Researcher: The site on this CRP-like cAMP-binding protein from Actinomycetes mixes hydrophobic side chains with arginines and exposed strand backbone. How does a nanobody cover the greasy parts while satisfying the polar ones?

The target is: MPIAAFGDHAPGSSHTVRDREPTAMPLPGLLSRLQLFRGLTPDQLRAVAAGCRFVALDRGEIVFHQGDPVRGFFFVLRGQVQITVSTPDGARKVMEIIREGEGFGEAVVFEGIDYPVTATALARTELLAVSSAAVLGLLDRDPGFARRMLANMAGRLRGLVQDVKSYSLRSSAQRVVGLLLSEAEAYGTPRGEVRLPARKQVLASRLNLAPETFSRVLHDLSADGLISVDGHRITLHDVPRLAARLE

The starting nanobody is: QVQLVESGGGLVQAGDSLRVSCAGSGFNYSRYLLGWFRQAPGKEREFVASILASGLTFYADSVRGRFTISRDNAESMMYLQMNSLKPEDTAVYYCAAERLVTASSAFPPPEQYWGQGTQVTVSS

Predicted starting complex, target first:
Amino acid sequence: MPIAAFGDHAPGSSHTVRDREPTAMPLPGLLSRLQLFRGLTPDQLRAVAAGCRFVALDRGEIVFHQGDPVRGFFFVLRGQVQITVSTPDGARKVMEIIREGEGFGEAVVFEGIDYPVTATALARTELLAVSSAAVLGLLDRDPGFARRMLANMAGRLRGLVQDVKSYSLRSSAQRVVGLLLSEAEAYGTPRGEVRLPARKQVLASRLNLAPETFSRVLHDLSADGLISVDGHRITLHDVPRLAARLE
Amino acid sequence: QVQLVESGGGLVQAGDSLRVSCAGSGFNYSRYLLGWFRQAPGKEREFVASILASGLTFYADSVRGRFTISRDNAESMMYLQMNSLKPEDTAVYYCAAERLVTASSAFPPPEQYWGQGTQVTVSS
């Protein structure tokens, strides 16, 4: 098929030739690196690629207007996109800024609703646009594609849950470190000593922490060599290093 | 009218380097994704390399590290520097341009333009 299209050229012609069948510029390699499309077969990647376009926008140009029928979703390859919503009084509110390597519009495509926001290029921007018709059509006719897409989305969700858990633990560690530094007697040396003023359960309550969380943070700090715990006595081995944890 | 003309093909030995060029006319390069494809006898046309208006480049795995695509918008030229050539690189090399879509809620049909090709032959 592609060979036949090229064999139709007139001899000696220098004129531009339109290919009857679109040829995907670099898309299979690019698509396989996007988390949403990771693990697709070559045939599946070609099918998605056939529904993709590269978009270039100057600063201020609109990707889609609030209320437009959904046609696809996008990934930012270069530049940035601002997401706004118009309020009933005609004001615009900035909801989000989408940066290089990030996507937008996926949820709207899968939900099948009109765009609820306006997307505007904040600088010279290049996007990969993915047709909703192409993706939804593949979901309908290829269970393997649908299963892979679900697996990729589930993996992303799992990663986000782990990130939230890690953030919460760091906040707990900062509360405990803050307590230790506030109770410490340290006189011109990198070492200090804390005599806990109450039982650990009482102190955890004061910090709005579960007792087991308080104990685990102390264990982690001890494992890192920052403290030693001996009953109600805590030795701070490196006050500057401990204080750095508050930042 | 968009026109693309390749040049610089030829016969070289395995391990040699060769640079092919693509001259464009009738369009503003800054509005186009540019690229190189190749087709060996009896095979389908395959992607080689491409370059966005921003300079972002993409390469097929078979040529990554050996080939370098570049563009000169002021001279309306695109280049493919091919180093460490292998006999399996023997093909007709085509330059291509795809018009970048301006933003809209629609997906217009692809608008692609192709040159006539230049032969690259790598002997062992």
């Amino acid at each position: 098929m592609p060979i036949a299209a090229f064999g139709d050229h007139a001899p000696g012609s220098s004129h531009t030739v339109r290919d009857r069948e679109p040829t995907a510029m670099p898309l299979p390699g690019l698509l396989s690196r996007l988390q949403l499309f990771r693990g697709l077969t070559p045939d599946q990647l070609r099918a998605v690629a056939a529904g993709c376009r590269f978009v270039a926008l100057d600063r201020g140009e609109i990707v889609f207007h609030q209320g437009d029928p959904v046609r696809g979703f996008f990934f930012v390859l270069r530049g940035q996109v601002q997401i706004t919503v118009s309020t009933p009084d005609g004001a615009r509110k900035v909801m989000e800024i989408i940066r290089e390597g990030e996507g937008f519009g996926e949820a709207v495509v899968f939900e099948g609703i009109d765009y609820p926001v306006t997307a505007t290029a904040l600088a010279r921007t290049e996007l990969l646009a993915v047709s909703s018709a192409a993706v939804l059509g593949l979901l309908d006719r290829d269970p393997g594609f649908a299963r892979r897409m679900l697996a990729n989305m589930a993996g992303r969700l799992r990663g986000l849950v782990q990130d939230v858990k890690s953030y919460s633990l760091r906040s707990s560690a900062q509360r405990v470190v803050g307590l230790l530094l506030s109770e410490a007697e340290a006189y011109g040396t990198p070492r200090g000593e804390v005599r806990l003023p109450a039982r650990k359960q009482v102190l955890a309550s004061r910090l709005n922490l579960a007792p087991e969380t308080f104990s685990r943070v102390l264990h982690d700090l001890s494992a890192d060599g920052l403290i030693s715990v001996d009953g109600h006595r805590i030795t701070l081995h490196d006050v500057p290093r401990l204080a750095a944890r508050l930042e | 009218q968009v026109q693309l003309v390749e040049s610089g093909g030829g016969l070289v030995q395995a391990g040699d380097s060769l640079r092919v060029s693509c001259a464009g006319s009738g369009f503003n390069y800054s509005r186009y994704l540019l690229g190189w494809f190749r087709q060996a006898p009896g095979k389908e046309r395959e992607f080689v390399a491409s370059i966005l208006a921003s300079g972002l480049t993409f390469y097929a795995d078979s040529v990554r590290g050996r080939f370098t695509i570049s563009r000169d918008n002021a001279e309306s030229m695109m280049y493919l520097q091919m180093n460490s050539l292998k006999p399996e690189d023997t093909a007709v090399y085509y330059c291509a341009a795809e018009r970048l879509v301006t933003a809209s809620s629609a997906f217009p049909p692809p608008e692609q333009y192709w040159g006539q090709g230049t032969q690259v032959t790598v002997s062992s």

Modeller: All structures and binding effects here are computed, not measured. Numbering is sequential along each chain, with no antibody scheme. The binder's CDR3 lies along target residues Arg53 to Ala56, its CDR2 meets target Glu126, and its framework covers target Met25 and Pro26. Each variant is compared with the parent, the best design so far.

Researcher: Binder Ser54 contacts target Arg78 and hydrogen-bonds to Glu126, while binder Ala106 grazes target Arg71. With Ser54 to Asn and Ala106 to Pro, is binding tightened or loosened?

Modeller: Greatly loosened, the prediction suggests. Asn54 hydrogen-bonds to Arg78 and Glu126, and Pro106 stays peripheral, but the binder shifts. Its Ala53 loses a backbone hydrogen bond to target Glu126, and its Arg45 a salt bridge to target Asp19. Either the larger amide or the proline's constrained backbone could be responsible.

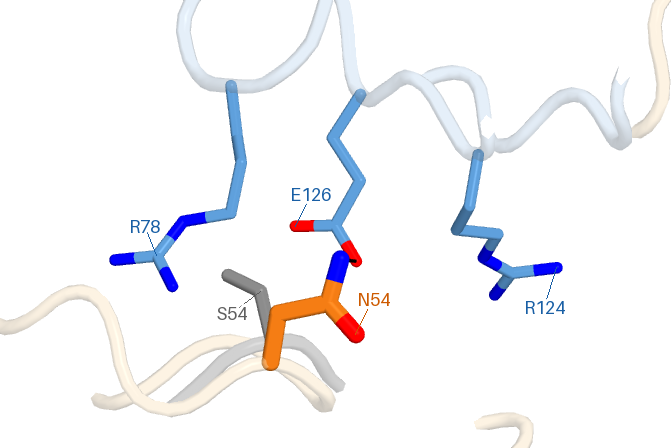
Ser54 to Asn, with the old side chain gray, the new one orange, and target Arg78, Arg124 and Glu126 blue. These views use one predicted model apiece and draw its polar contacts as dashes; the description keeps to bonds found in a majority of the models.

Researcher: Binder Leu56 brushes target Leu77 and Arg78, and binder Ser104 brushes target Ile62 and Val63. Would Leu56 to Val with Ser104 to Lys make the binder better?

Modeller: Probably not; it looks unchanged. Val56 remains marginal and Lys104 finds no lasting partner, although binder Leu52 gains target Leu77. Neither original side chain seems to contribute much.

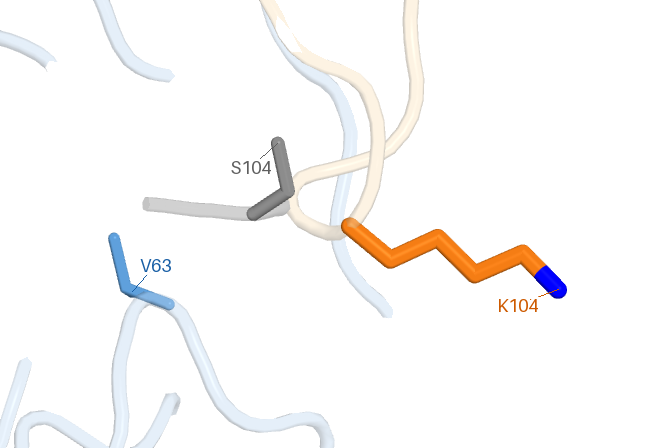
Ser104 to Lys, with target Val63.

Researcher: Binder Leu100 rests against target Phe54 and Ala56, while binder Glu111 just reaches target Arg18. If we introduce Leu100 to Val and Glu111 to Arg, should we expect improvement?

Modeller: No, expect a steep decline. No reliable binding arrangement emerges. Valine may be too short for that hydrophobic patch, or the charge reversal may suit an arginine-rich surface poorly.

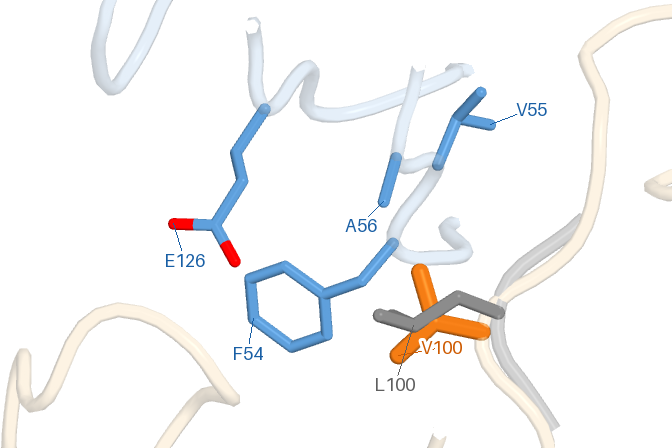
Leu100 to Val, with target Phe54, Val55, Ala56 and Glu126.

Researcher: Binder Gly35 skims target Met25, and binder Ser104 skims target Ile62 and Val63. Do Gly35 to Ala and Ser104 to Ile tighten or loosen binding?

Modeller: Seemingly neither, as modelled. Ala35 adds little. Ile104 nestles against target Arg53, Phe74 and Ala129 and makes a backbone hydrogen bond to Arg71. The contacts do not explain why this brings no gain.

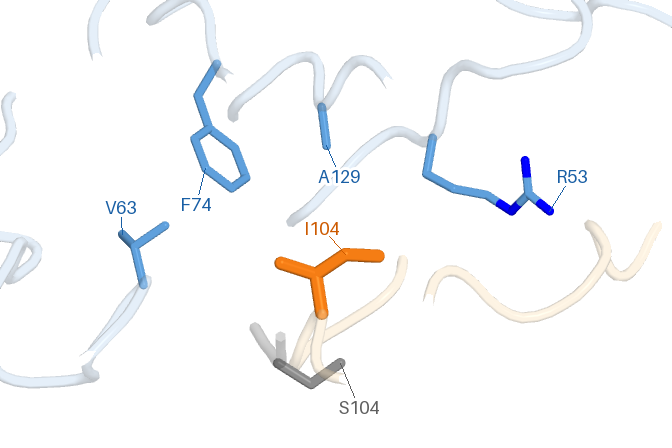
Ser104 to Ile, with target Arg53, Val63, Phe74 and Ala129.

Researcher: Binder Ala53 and Pro108 make backbone hydrogen bonds to target Glu126 and Arg53, respectively. Would Ala53 to Asn with Pro108 to Asp make the binder better?

Modeller: Probably not; it looks worse. Asp108 keeps its backbone bond and adds a salt bridge to target Arg71, but binder Asn53 and Ser54 both lack the parent's backbone bonds to Glu126. Disturbing CDR2 may outweigh the new charge pair.

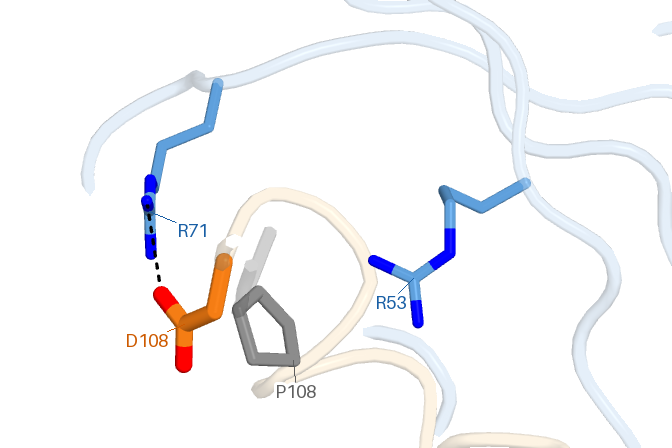
Pro108 to Asp, with target Arg53 and Arg71.

Researcher: Binder Ser50 sits against target Pro26, and binder Ala106 grazes target Arg71. Should we expect improvement from Ser50 to Ile and Ala106 to Ile?

Modeller: No, expect no meaningful change. Ile50 trades Pro26 for target Phe54, and Ile106 makes no consistent contact. The added hydrophobic bulk seems merely to relocate the packing.

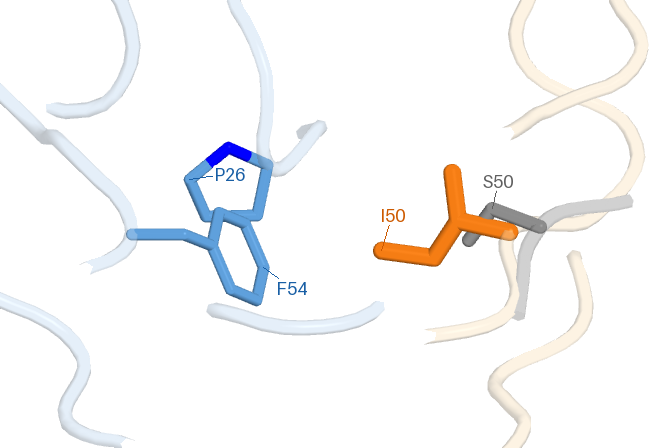
Ser50 to Ile, with target Pro26 and Phe54.

Researcher: Binder Glu111 lightly meets target Arg18, and binder Tyr113 leans on target Thr16. With Glu111 to Trp and Tyr113 to Thr, is binding tightened or loosened?

Modeller: Loosened, by the look of the prediction. Neither new residue holds the target. The shifted binder gains a salt bridge from its Arg31 to target Glu61, but its Phe37 leaves target Met25, and its Phe58 moves from target Leu30 to Met25. That rearranged aromatic packing may be less favorable.

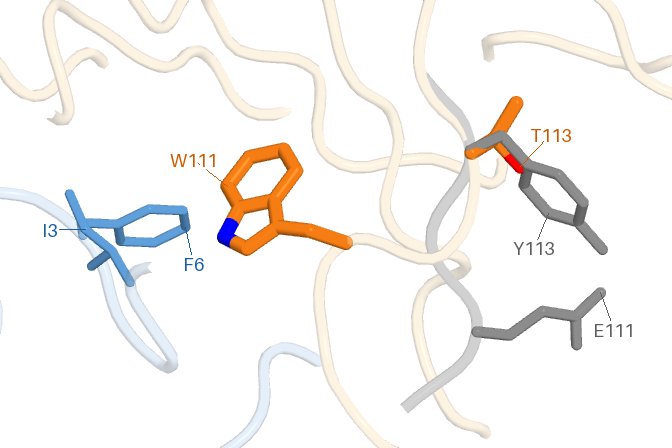
Glu111 to Trp and Tyr113 to Thr, with the old binder overlaid on the new pose beside target Ile3 and Phe6.

Researcher: Binder Leu52 lies against target Phe54 and Glu126, while binder Ser105 skirts target Val63, Asp68, Pro69 and Arg71. Would Leu52 to Gln with Ser105 to Gly make the binder better?

Modeller: Probably not; it looks far worse, and the binder cannot be placed with any certainty. A polar amide may cover Phe54 poorly, or glycine may slacken CDR3.

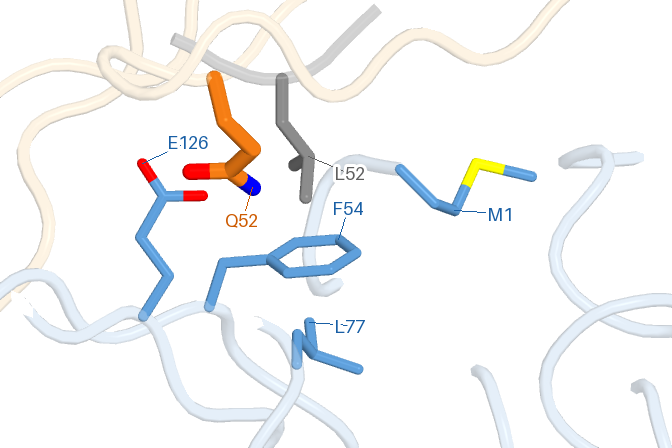
Leu52 to Gln, with target Met1, Phe54, Leu77 and Glu126.

Researcher: Binder Ser50 contacts target Pro26, and binder Ala103 contacts target Val63. If we introduce Ser50 to Arg and Ala103 to Leu, should we expect improvement?

Modeller: No, expect a large decline, with no dependable complex to inspect. Arginine may bring charge into hydrophobic surroundings, while leucine may overfill the space alanine occupies.

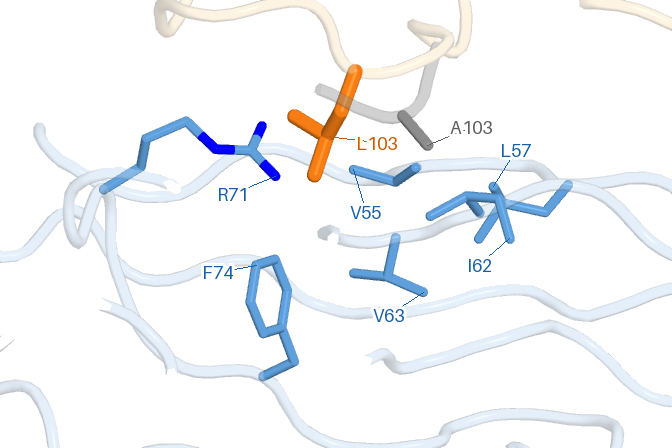
Ala103 to Leu, with target Val55, Leu57, Ile62, Val63, Arg71 and Phe74.

Researcher: Binder Ser30 grazes target Arg124, and binder Ser105 has those faint contacts around target Pro69. Do Ser30 to Ala and Ser105 to Gly tighten or loosen binding?

Modeller: Seemingly neither, in the prediction. Ala30 and Gly105 gain backbone hydrogen bonds to target Arg124 and Arg71, respectively, perhaps only replacing bonds to water. Since Gly105 is tolerated here, Leu52 to Gln becomes the likelier cause of that earlier decline.

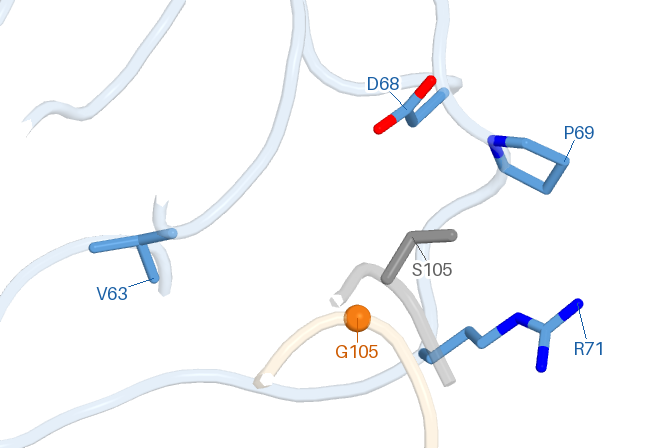
Ser105 to Gly, with target Val63, Asp68, Pro69 and Arg71.

Researcher: Binder Ala53 has its backbone bond to target Glu126. Binder Val101 contacts target Arg53 and Val55 and pairs backbone to backbone with Phe54 and Ala56. Would Ala53 to Pro with Val101 to Leu make the binder better?

Modeller: Probably, yes, and this variant becomes the parent. Leu101 preserves valine's contacts, Pro53 gives up the hydrogen bond, and binder Leu56 settles against target Arg78. Binder Arg64 also moves away from the like charge of target Arg33. Proline may steady CDR2, or leucine may fit the strand more snugly; their contributions cannot be separated.

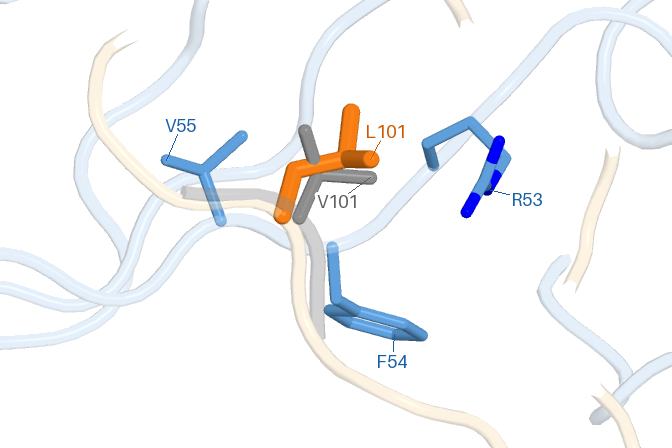
Val101 to Leu, with target Arg53, Phe54 and Val55.

Researcher: In this parent, binder Ser50 contacts target Met25, and binder Phe107 nests among target Arg53, Arg71, Ala129, Val130 and Ser131. Should we expect improvement from Ser50 to Glu and Phe107 to Leu?

Modeller: No, expect a sharp decline. Leu107 retains only Arg71, Glu50 hardly reaches target Pro26 and Phe54, and binder Leu33 loses Met25. Leucine probably cannot replace the broad ring, and a carboxylate may be unwelcome in the hydrophobic patch.

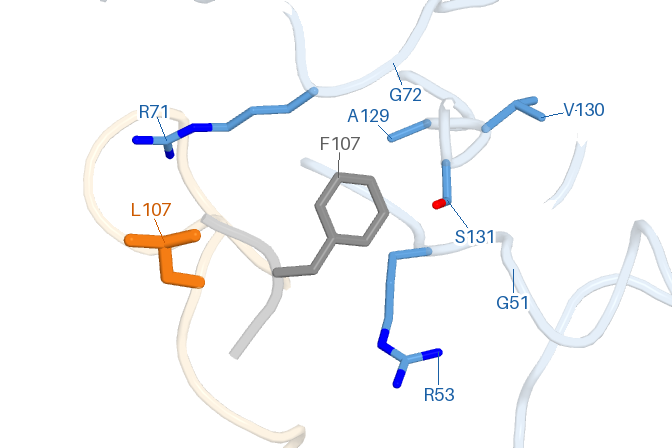
Phe107 to Leu, with target Gly51, Arg53, Arg71, Gly72, Ala129, Val130 and Ser131.

Researcher: Binder Leu52 still meets target Phe54 and Glu126, and the parent's Phe107 fills that same niche. With Leu52 to Glu and Phe107 to Gly, is binding tightened or loosened?

Modeller: Greatly loosened, according to the prediction, which yields no trustworthy placement. Removing the ring and putting charge beside Phe54 plausibly both cost hydrophobic packing.

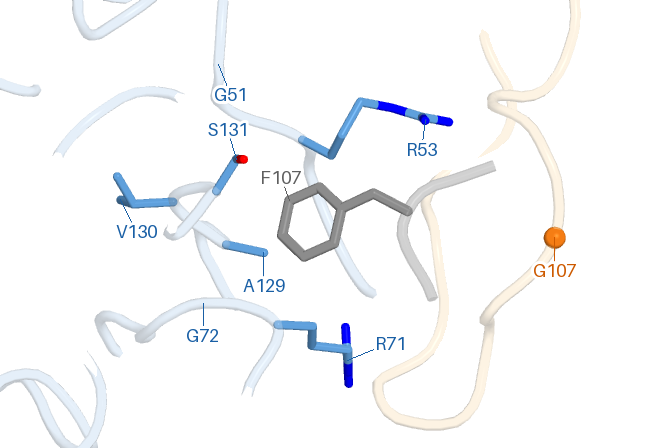
Phe107 to Gly, overlaid on the parent's pose, with target Gly51, Arg53, Arg71, Gly72, Ala129, Val130 and Ser131.

Researcher: Binder Pro108 makes a backbone hydrogen bond to target Arg53, which binder Pro109 only brushes. Would Pro108 to Ala with Pro109 to Glu make the binder better?

Modeller: Probably, yes, and both mutations are kept. Ala108 retains the bond, and Glu109 forms a salt bridge with Arg53. Among other adjustments, binder Phe107 gains target Phe74, and binder Leu52 exchanges target Phe54 for Leu77. The charge pair may help, as may freeing the loop from consecutive prolines.

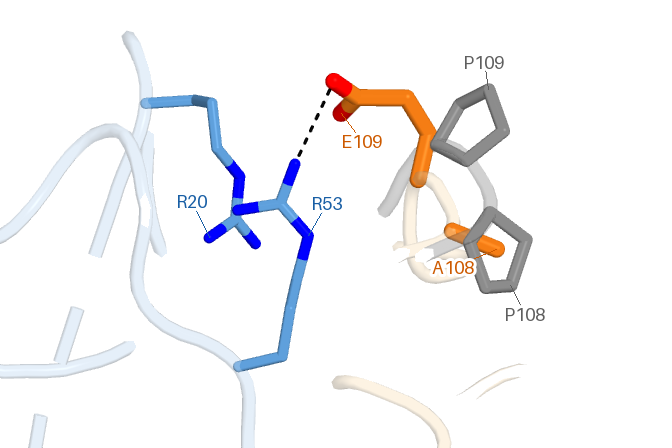
Pro108 to Ala and Pro109 to Glu, with the old binder overlaid on the new pose beside target Arg20 and Arg53.

Researcher: Which design comes out best overall?

Modeller: The one carrying Ala53 to Pro, Val101 to Leu, Pro108 to Ala and Pro109 to Glu. It is predicted to be far better than the start, and its interface is modelled with confidence.

Its sequence is: QVQLVESGGGLVQAGDSLRVSCAGSGFNYSRYLLGWFRQAPGKEREFVASILPSGLTFYADSVRGRFTISRDNAESMMYLQMNSLKPEDTAVYYCAAERLLTASSAFAEPEQYWGQGTQVTVSS

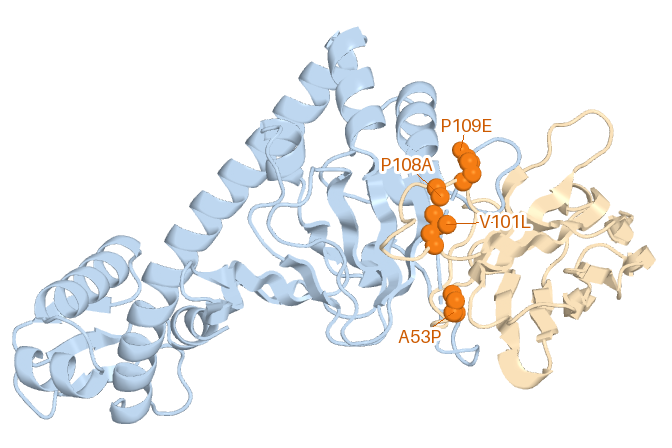
The final complex, with the target pale blue, the binder pale orange and the mutated side chains as orange spheres.

Researcher: What does this target want from a binder?

Modeller: The predictions favor a CDR3 whose Leu101 pairs with the backbone of target Phe54 and Ala56, with hydrophobic Leu100 alongside. They favor an aromatic ring at binder position 107, against target Phe74 and Ala129 to Ser131, and Ala108 with acidic Glu109 facing target Arg53. In CDR2, they favor hydrophobic Leu52 and a small hydrogen-bonding Ser54 at target Glu126, with Pro53 supported only together with Leu101. Binder Leu33, Phe37 and Phe47 supply nonpolar cover around target Met25 and Pro26.

Because the mutations come in pairs, the cautions are inferences: avoid charge at binder position 50, polarity at 52, extra bulk at 103, and smaller residues at 100, 107 or 113. Positions 104 and 105 look tolerant, but added contacts there bring no predicted gain.